How do you grip a helical surface that is part grease and part charge? On our target, a GSKIP domain-containing protein from Symbiodiniaceae, the site mixes leucines, a valine and aromatic rings with aspartates, glutamates and arginines. A binder has to cover the nonpolar groups while leaving their charged neighbours either water or a suitable partner.

Here is the target: MLEPRPLAEDLYHYKEHYQDMFHELEIIRAVPGEPTAHFRLVSRLPSRRTVEVLLSESAFHVQKDSQEESTLRDAKFESFEQLLSSLDGAEVFGTRLCDLVSQRLREDAGDAKSEADDADL

And here is our starting design, a helical minibinder of 93 residues: MAKMARELARIRRMAKKAKNEGEIKKVIDLFFSFLMKILIDDEVHEQVLREMSREELEEFLRGIKELNKFLFKKLRRLKREERRRRGGGRGRR

The two are predicted to dock like this:
């Protein structure tokens, strides 16, 4: 009973909320109501691996991969997280995810404290 | 003990009990989902901040880093053990 997924909204969400998990996410095509969307994703150092991905209701489908001996070309992933973890490997992904969680929690805990300190200044 | 600290402890116990590559991979997926919820779900994120003192938060953050290291160290160990059982004794030539 479901209407088409809001793929364009999903893609903007990934760009805004996952930005620390990649170097760049370039939206190539994201038109509301279309059954697919298309984006380019550049991993962070050290690899700077670039993939072009066709997003549909069913999958993140890797169309292009800058790595010559690609194991990702034509691979399909069910979630953005699976794509990210496969791009540079699960261990790199996990380390970055731990760092991002730590950074955001410390910042938000520090923001509450910093706001009180700013009142003093 | 905060709810998210209890959940981390549960995931850690599952990681210690995992006996093969398939089981440890499932624990890694669970751990990633746990971390993603903290990052993306505002209600979960705020719960962590509300329930943990600064000291508890730092212990929690150290704990997730340590568990991540443990999971991948164990994954490598279990991969070697499965390769030995399935591929024969000496490994590569």

All the structures and binding outcomes we will discuss are computed, not measured. Each variant is built on the best design so far, which we call the reference, and compared with it.

## Variant 1: E58K

We begin with E58K in binder helix 4, which leaves the score about level. The glutamate forms a salt bridge with target R106, while the lysine finds no lasting partner. That bridge seems to contribute little, perhaps because water competes well for exposed charges. We keep the starting design.

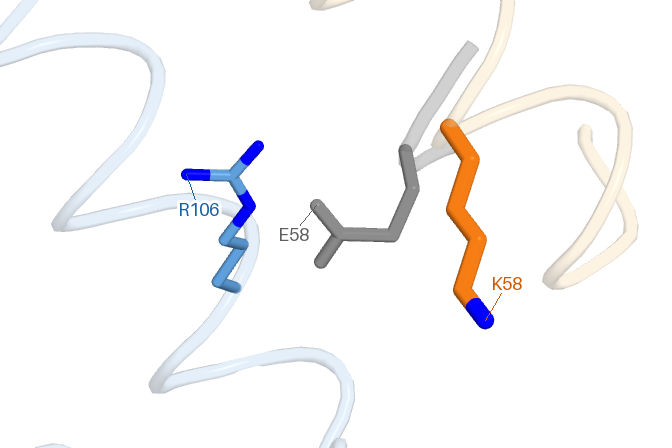
E58K beside target R106, with the old side chain in gray, the new one in orange and the target in blue. Each close-up shows one of several predicted models, with close polar atoms joined by dashes; some don't hold up in repeat predictions, and the text doesn't count them.

## Variant 2: L49I, L57F, R76E

Together, L49I, L57F and R76E bring no real change in expected binding. Isoleucine 49 retains target L105, D108 and A109 and adds a backbone hydrogen bond with K113. Phenylalanine 57 reaches beyond target L105 to R106, A109 and K113, while position 76 loses its salt bridge to target E91. Gains and losses may cancel, or all may be small. The reference stays.

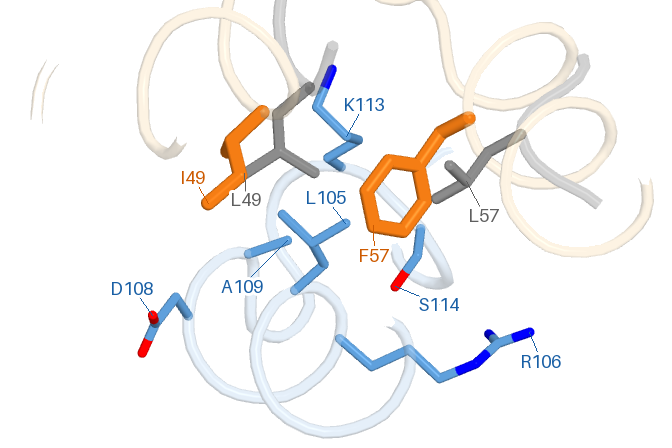
L49I and L57F near target L105, R106, D108, A109 and K113.

## Variant 3: L39Y

With L39Y, in helix 2, we expect a stronger binder. Like leucine, tyrosine lies against target L100, V101 and R104 and makes a backbone hydrogen bond with R104. But it also hydrogen-bonds to target D20. Adding a polar link to the same packing plausibly explains the gain, even though binder F32 slips off target L97, and binder I38 off target L105. This becomes our reference.

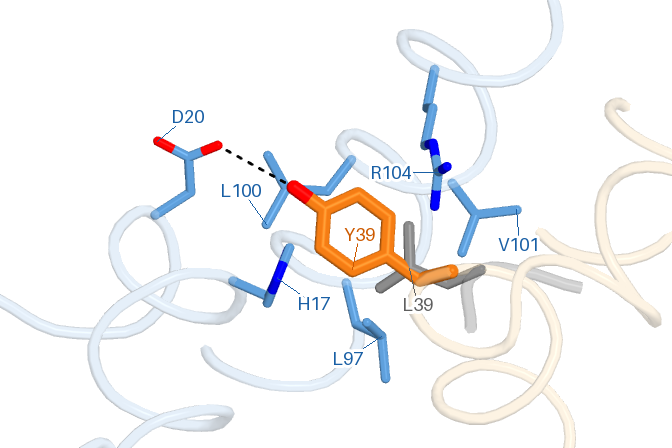
L39Y among target D20, L100, V101 and R104.

## Variant 4: R62E

R62E is neither superior nor inferior by the score. Neither side chain at this helix 4 position holds on to the target, which probably explains why reversing the charge matters so little. We retain arginine.

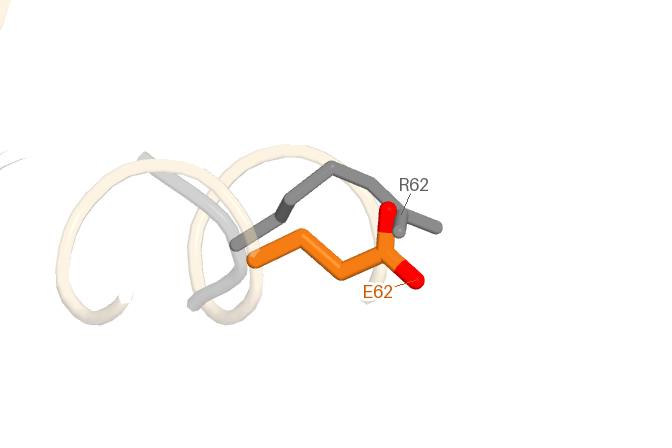
R62E, with no target residue near enough to draw.

## Variant 5: E58R

Next is E58R, and predicted binding stays about the same. The mutation removes the salt bridge to target R106, but also a negative charge near target D111, and arginine makes no stable contact of its own. With both lysine and arginine tolerated here, the bridge looks dispensable. The reference is unchanged.

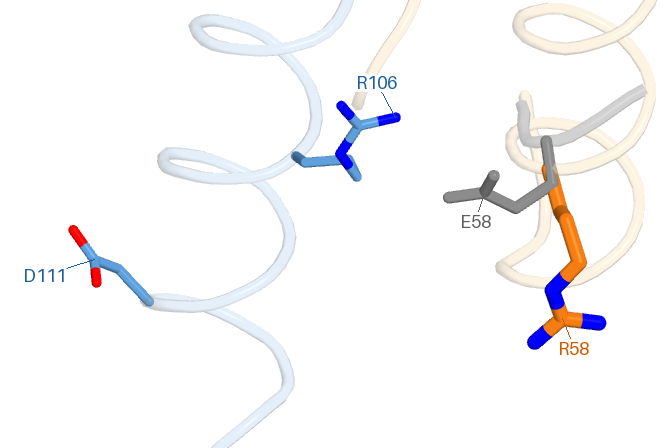
E58R near target R106 and D111.

## Variant 6: N68H

N68H, in helix 4, is superior by the score. Asparagine touches target G94 and C98 and hydrogen-bonds to T95. Histidine keeps all of that, rests against target E91 and T95, and hydrogen-bonds to their backbones. A flat, polar ring may suit the shallow space over a glycine. We carry H68 forward.

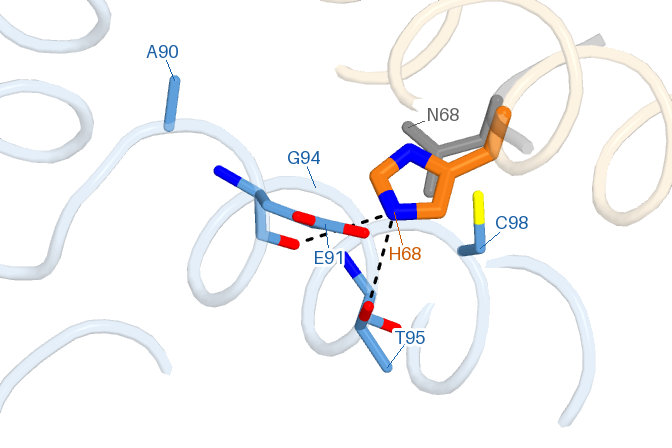
N68H against target E91, G94, T95 and C98.

## Variant 7: Y39L

Now we apply Y39L, and the result is expected to be a much weaker binder. Leucine still meets target L100, V101 and R104, but the hydrogen bonds with D20 and R104 disappear. Binder F32 and I38 recover their earlier contacts, apparently without making up the difference. Tyrosine stays.

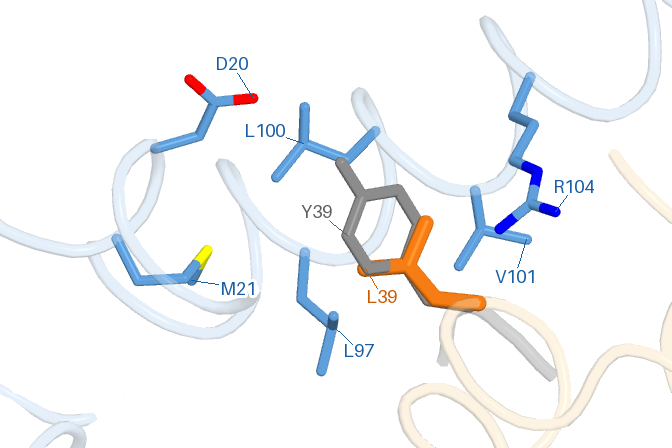
Y39L beside target D20, L100, V101 and R104.

## Variant 8: M36I, I38V, I40F

The helix 2 combination M36I, I38V and I40F is inferior by the score. Methionine 36 reaches target Y18, M21, E81, F93 and L97; the shorter, branched isoleucine keeps only E81 and L97. Position 38 just grazes the target either way, and phenylalanine 40 adds target H17 to Y18. Lost methionine packing is a likely cause, though it is not isolated here. We keep none of these mutations.

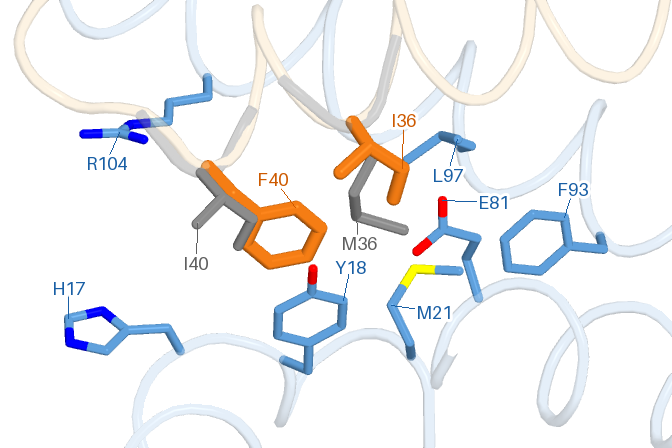
M36I and I40F among target H17, Y18, M21, E81, F93 and L97.

## Variant 9: D42Q, I64V, F72M

Combining D42Q, I64V and F72M gives a binder predicted to be stronger. Position 42 trades a salt bridge with target R104 for a hydrogen bond. Valine 64 remains on target C98, and methionine 72 on target A90 and E91. Elsewhere, binder D29 gains a hydrogen bond to target Q82, while binder H68 loses its bonds to the target backbone. These mixed changes offer no clear explanation, and no single mutation can take the credit. All three enter the reference.

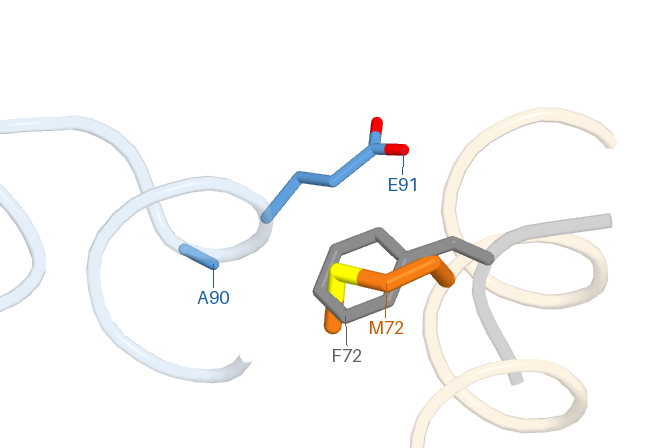
F72M next to target A90 and E91.

## Variant 10: H45Q

By the score, H45Q is inferior. Both side chains reach from helix 3 to target R104 and L105, but only histidine hydrogen-bonds to D108. Binder Q42 also loses its bond to target R104, so the cost may lie in a disturbed polar network. We stay with histidine.

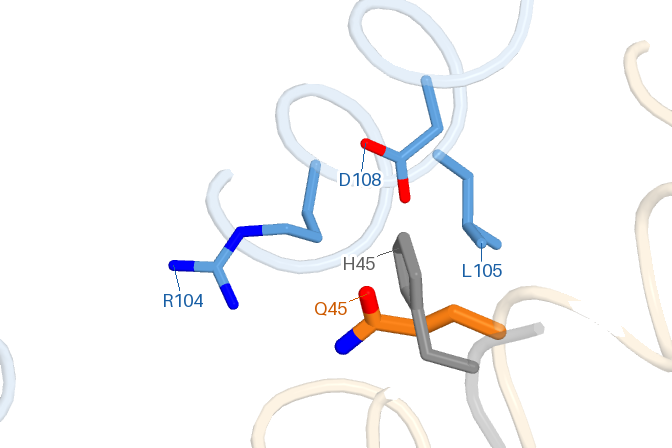
H45Q near target R104, L105 and D108.

## Variant 11: L49A

From L49A we expect a far weaker binder. Alanine, in helix 3, still touches target D108 and A109 but falls short of L105, and binder D29 loses its hydrogen bond to target Q82. The likely lesson is that target L105 needs nonpolar cover from this position. Leucine remains.

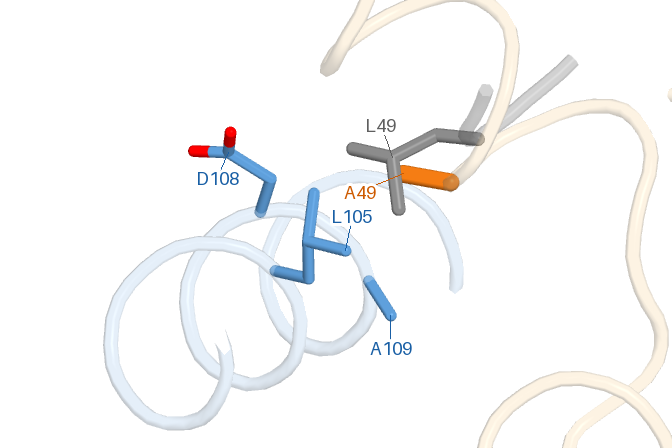
L49A facing target L105, D108 and A109.

## Variant 12: F32I

Back in helix 2, F32I is inferior by the score. Phenylalanine spreads across target S85, A90, F93 and G94, whereas isoleucine meets only F93 and L97. Nearby, binder D29 lets go of target Q82. A broad ring probably covers this patch of mostly small residues better than a branched chain, and we keep it.

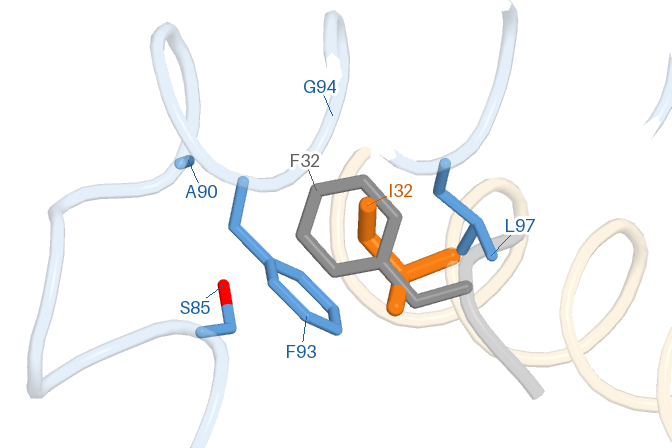
F32I among target S85, A90, F93, G94 and L97.

## Variant 13: Y39L

On the present reference, Y39L is expected to make a weaker binder. The hydrogen bonds with target D20 and R104 go, along with a contact to target M21. The penalty is smaller than before, but its appearance in both backgrounds supports a role for tyrosine's reach and hydroxyl. We retain Y39.

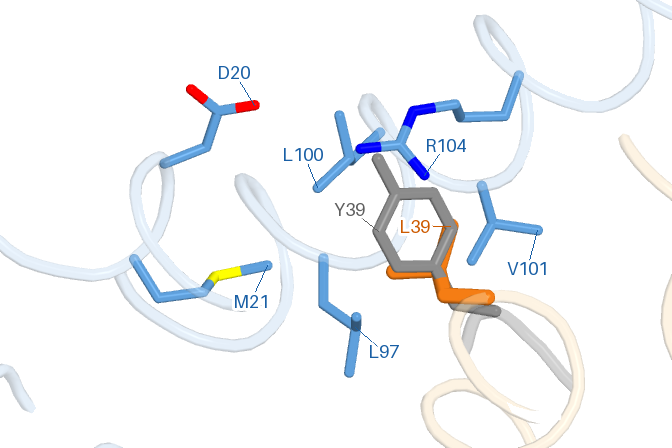
Y39L with target D20, M21, L100, V101 and R104.

## Variant 14: F32Y, L35F, L49H

Take F32Y, L35F and L49H together, and the design is far inferior by the score. Tyrosine 32 preserves the ring's contacts and adds a hydrogen bond to the backbone of target A90. Position 35 stays on target L97. Histidine 49 loses target L105, just as alanine did, which makes it a suspect, though the added bulk at 32 and 35 could also contribute. The reference stands.

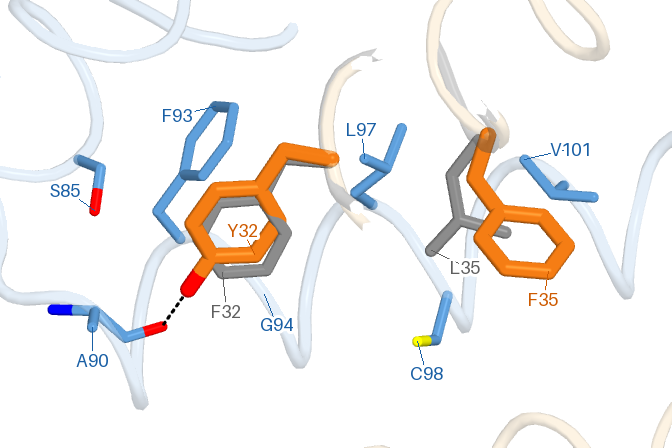
F32Y and L35F near target S85, A90, F93, G94 and L97.

## Variant 15: I38R, L61Q, M72D

For I38R, L61Q and M72D, the prediction is a much weaker binder. Position 38 remains marginal. Glutamine 61 hydrogen-bonds to the backbone of target S102 but gives up leucine's contact with R106, and binder E58 loses its salt bridge there too. Aspartate 72 replaces packing against target A90 and E91 with a negative charge beside E91. Lost nonpolar contact and repulsion may both count. We discard the set.

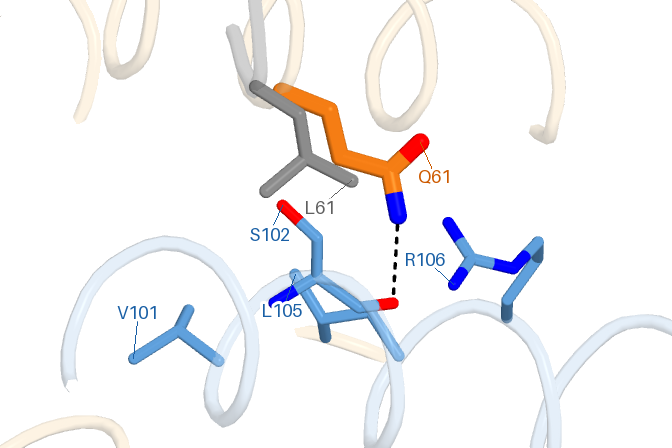
L61Q beside target V101, S102, L105 and R106.

## Variant 16: R54Y

The score is essentially unmoved by R54Y. Arginine, in helix 4, only brushes target A109 and G110, and tyrosine settles against nothing on the target. This position appears peripheral, and we leave it as it was.

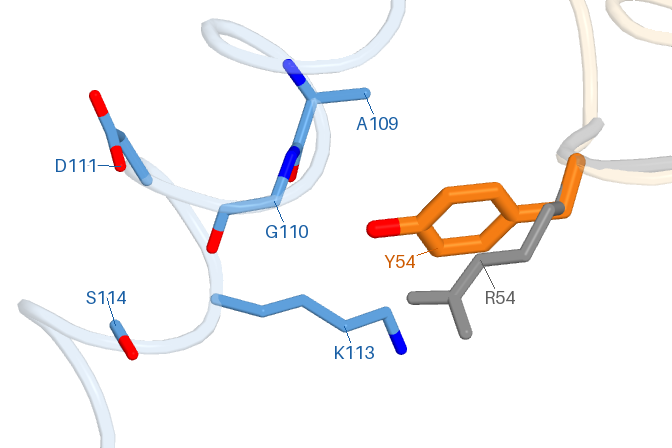
R54Y near target A109, G110 and D111.

## Variant 17: M36W, I40H, H68F

The set M36W, I40H and H68F proves markedly inferior by the score. Tryptophan 36 gains target L84 and a hydrogen bond to Y18, but loses M21. Histidine 40 keeps target Y18 and loses H17. Phenylalanine 68 has the same partners as histidine, without its polar nitrogens. Binder Y39 also parts from target M21, and binder V64 from target C98. Larger rings may be displacing their neighbours, but we cannot assign the blame, and none of these mutations is kept.

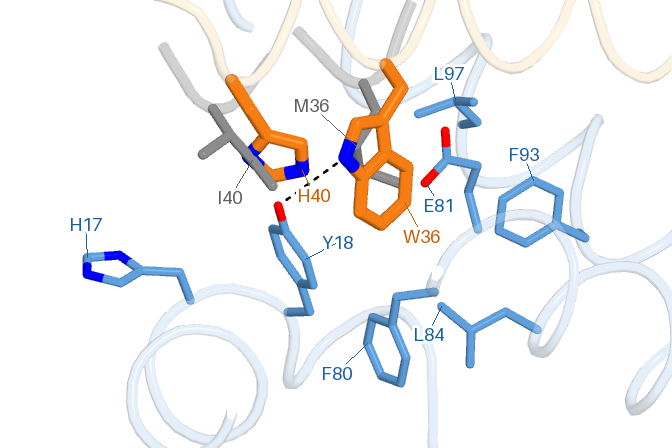
M36W and I40H among target H17, Y18, E81, L84, F93 and L97.

## Variant 18: K65N

With K65N, we expect a binder of similar strength. Lysine, in helix 4, forms a salt bridge with target D99; asparagine merely skims target C98 and S102. Here is another charge pair that seems to add little. The reference keeps its lysine.

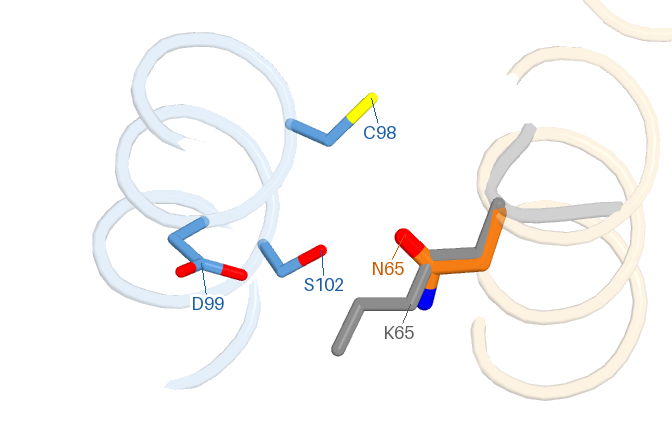
K65N near target C98, D99 and S102.

## What this target wants

The best design overall is variant 9, carrying L39Y, D42Q, I64V, N68H and F72M. It is far superior to the start by the score, and its interface is predicted with confidence.

Its sequence is: MAKMARELARIRRMAKKAKNEGEIKKVIDLFFSFLMKIYIDQEVHEQVLREMSREELEEFLRGVKELHKFLMKKLRRLKREERRRRGGGRGRR

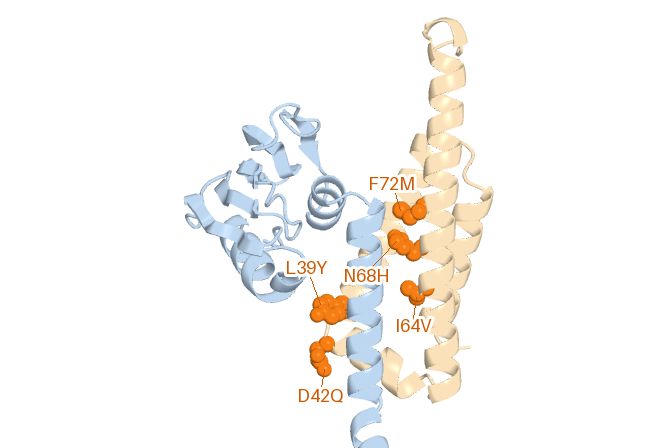
The whole final complex, with the target in pale blue, the binder in pale orange and side chains that differ from the start as orange spheres.

So what do the predictions favor? They favor fitted nonpolar packing, supported by well-placed hydrogen bonds. The clearest cases on the binder are phenylalanine at 32, spread over target A90, F93 and G94; tyrosine at 39, reaching target D20; histidine at 45, bonding to target D108; an aliphatic chain at 49 long enough to meet target L105; and histidine at 68, over target G94 and T95. Grouped mutations suggest, less firmly, flexible methionine at 36 and nonpolar side chains at 61 and 72.

The binder's salt bridges from 58 and 65 seem individually optional, and positions 54 and 62 tolerate the changes tried. The predictions argue against shrinking 49 or removing the rings at 32, 39 and 45. More tentatively, they discourage a bulky ring at 36, polar side chains at 49 and 61, and a negative charge at 72, next to target E91.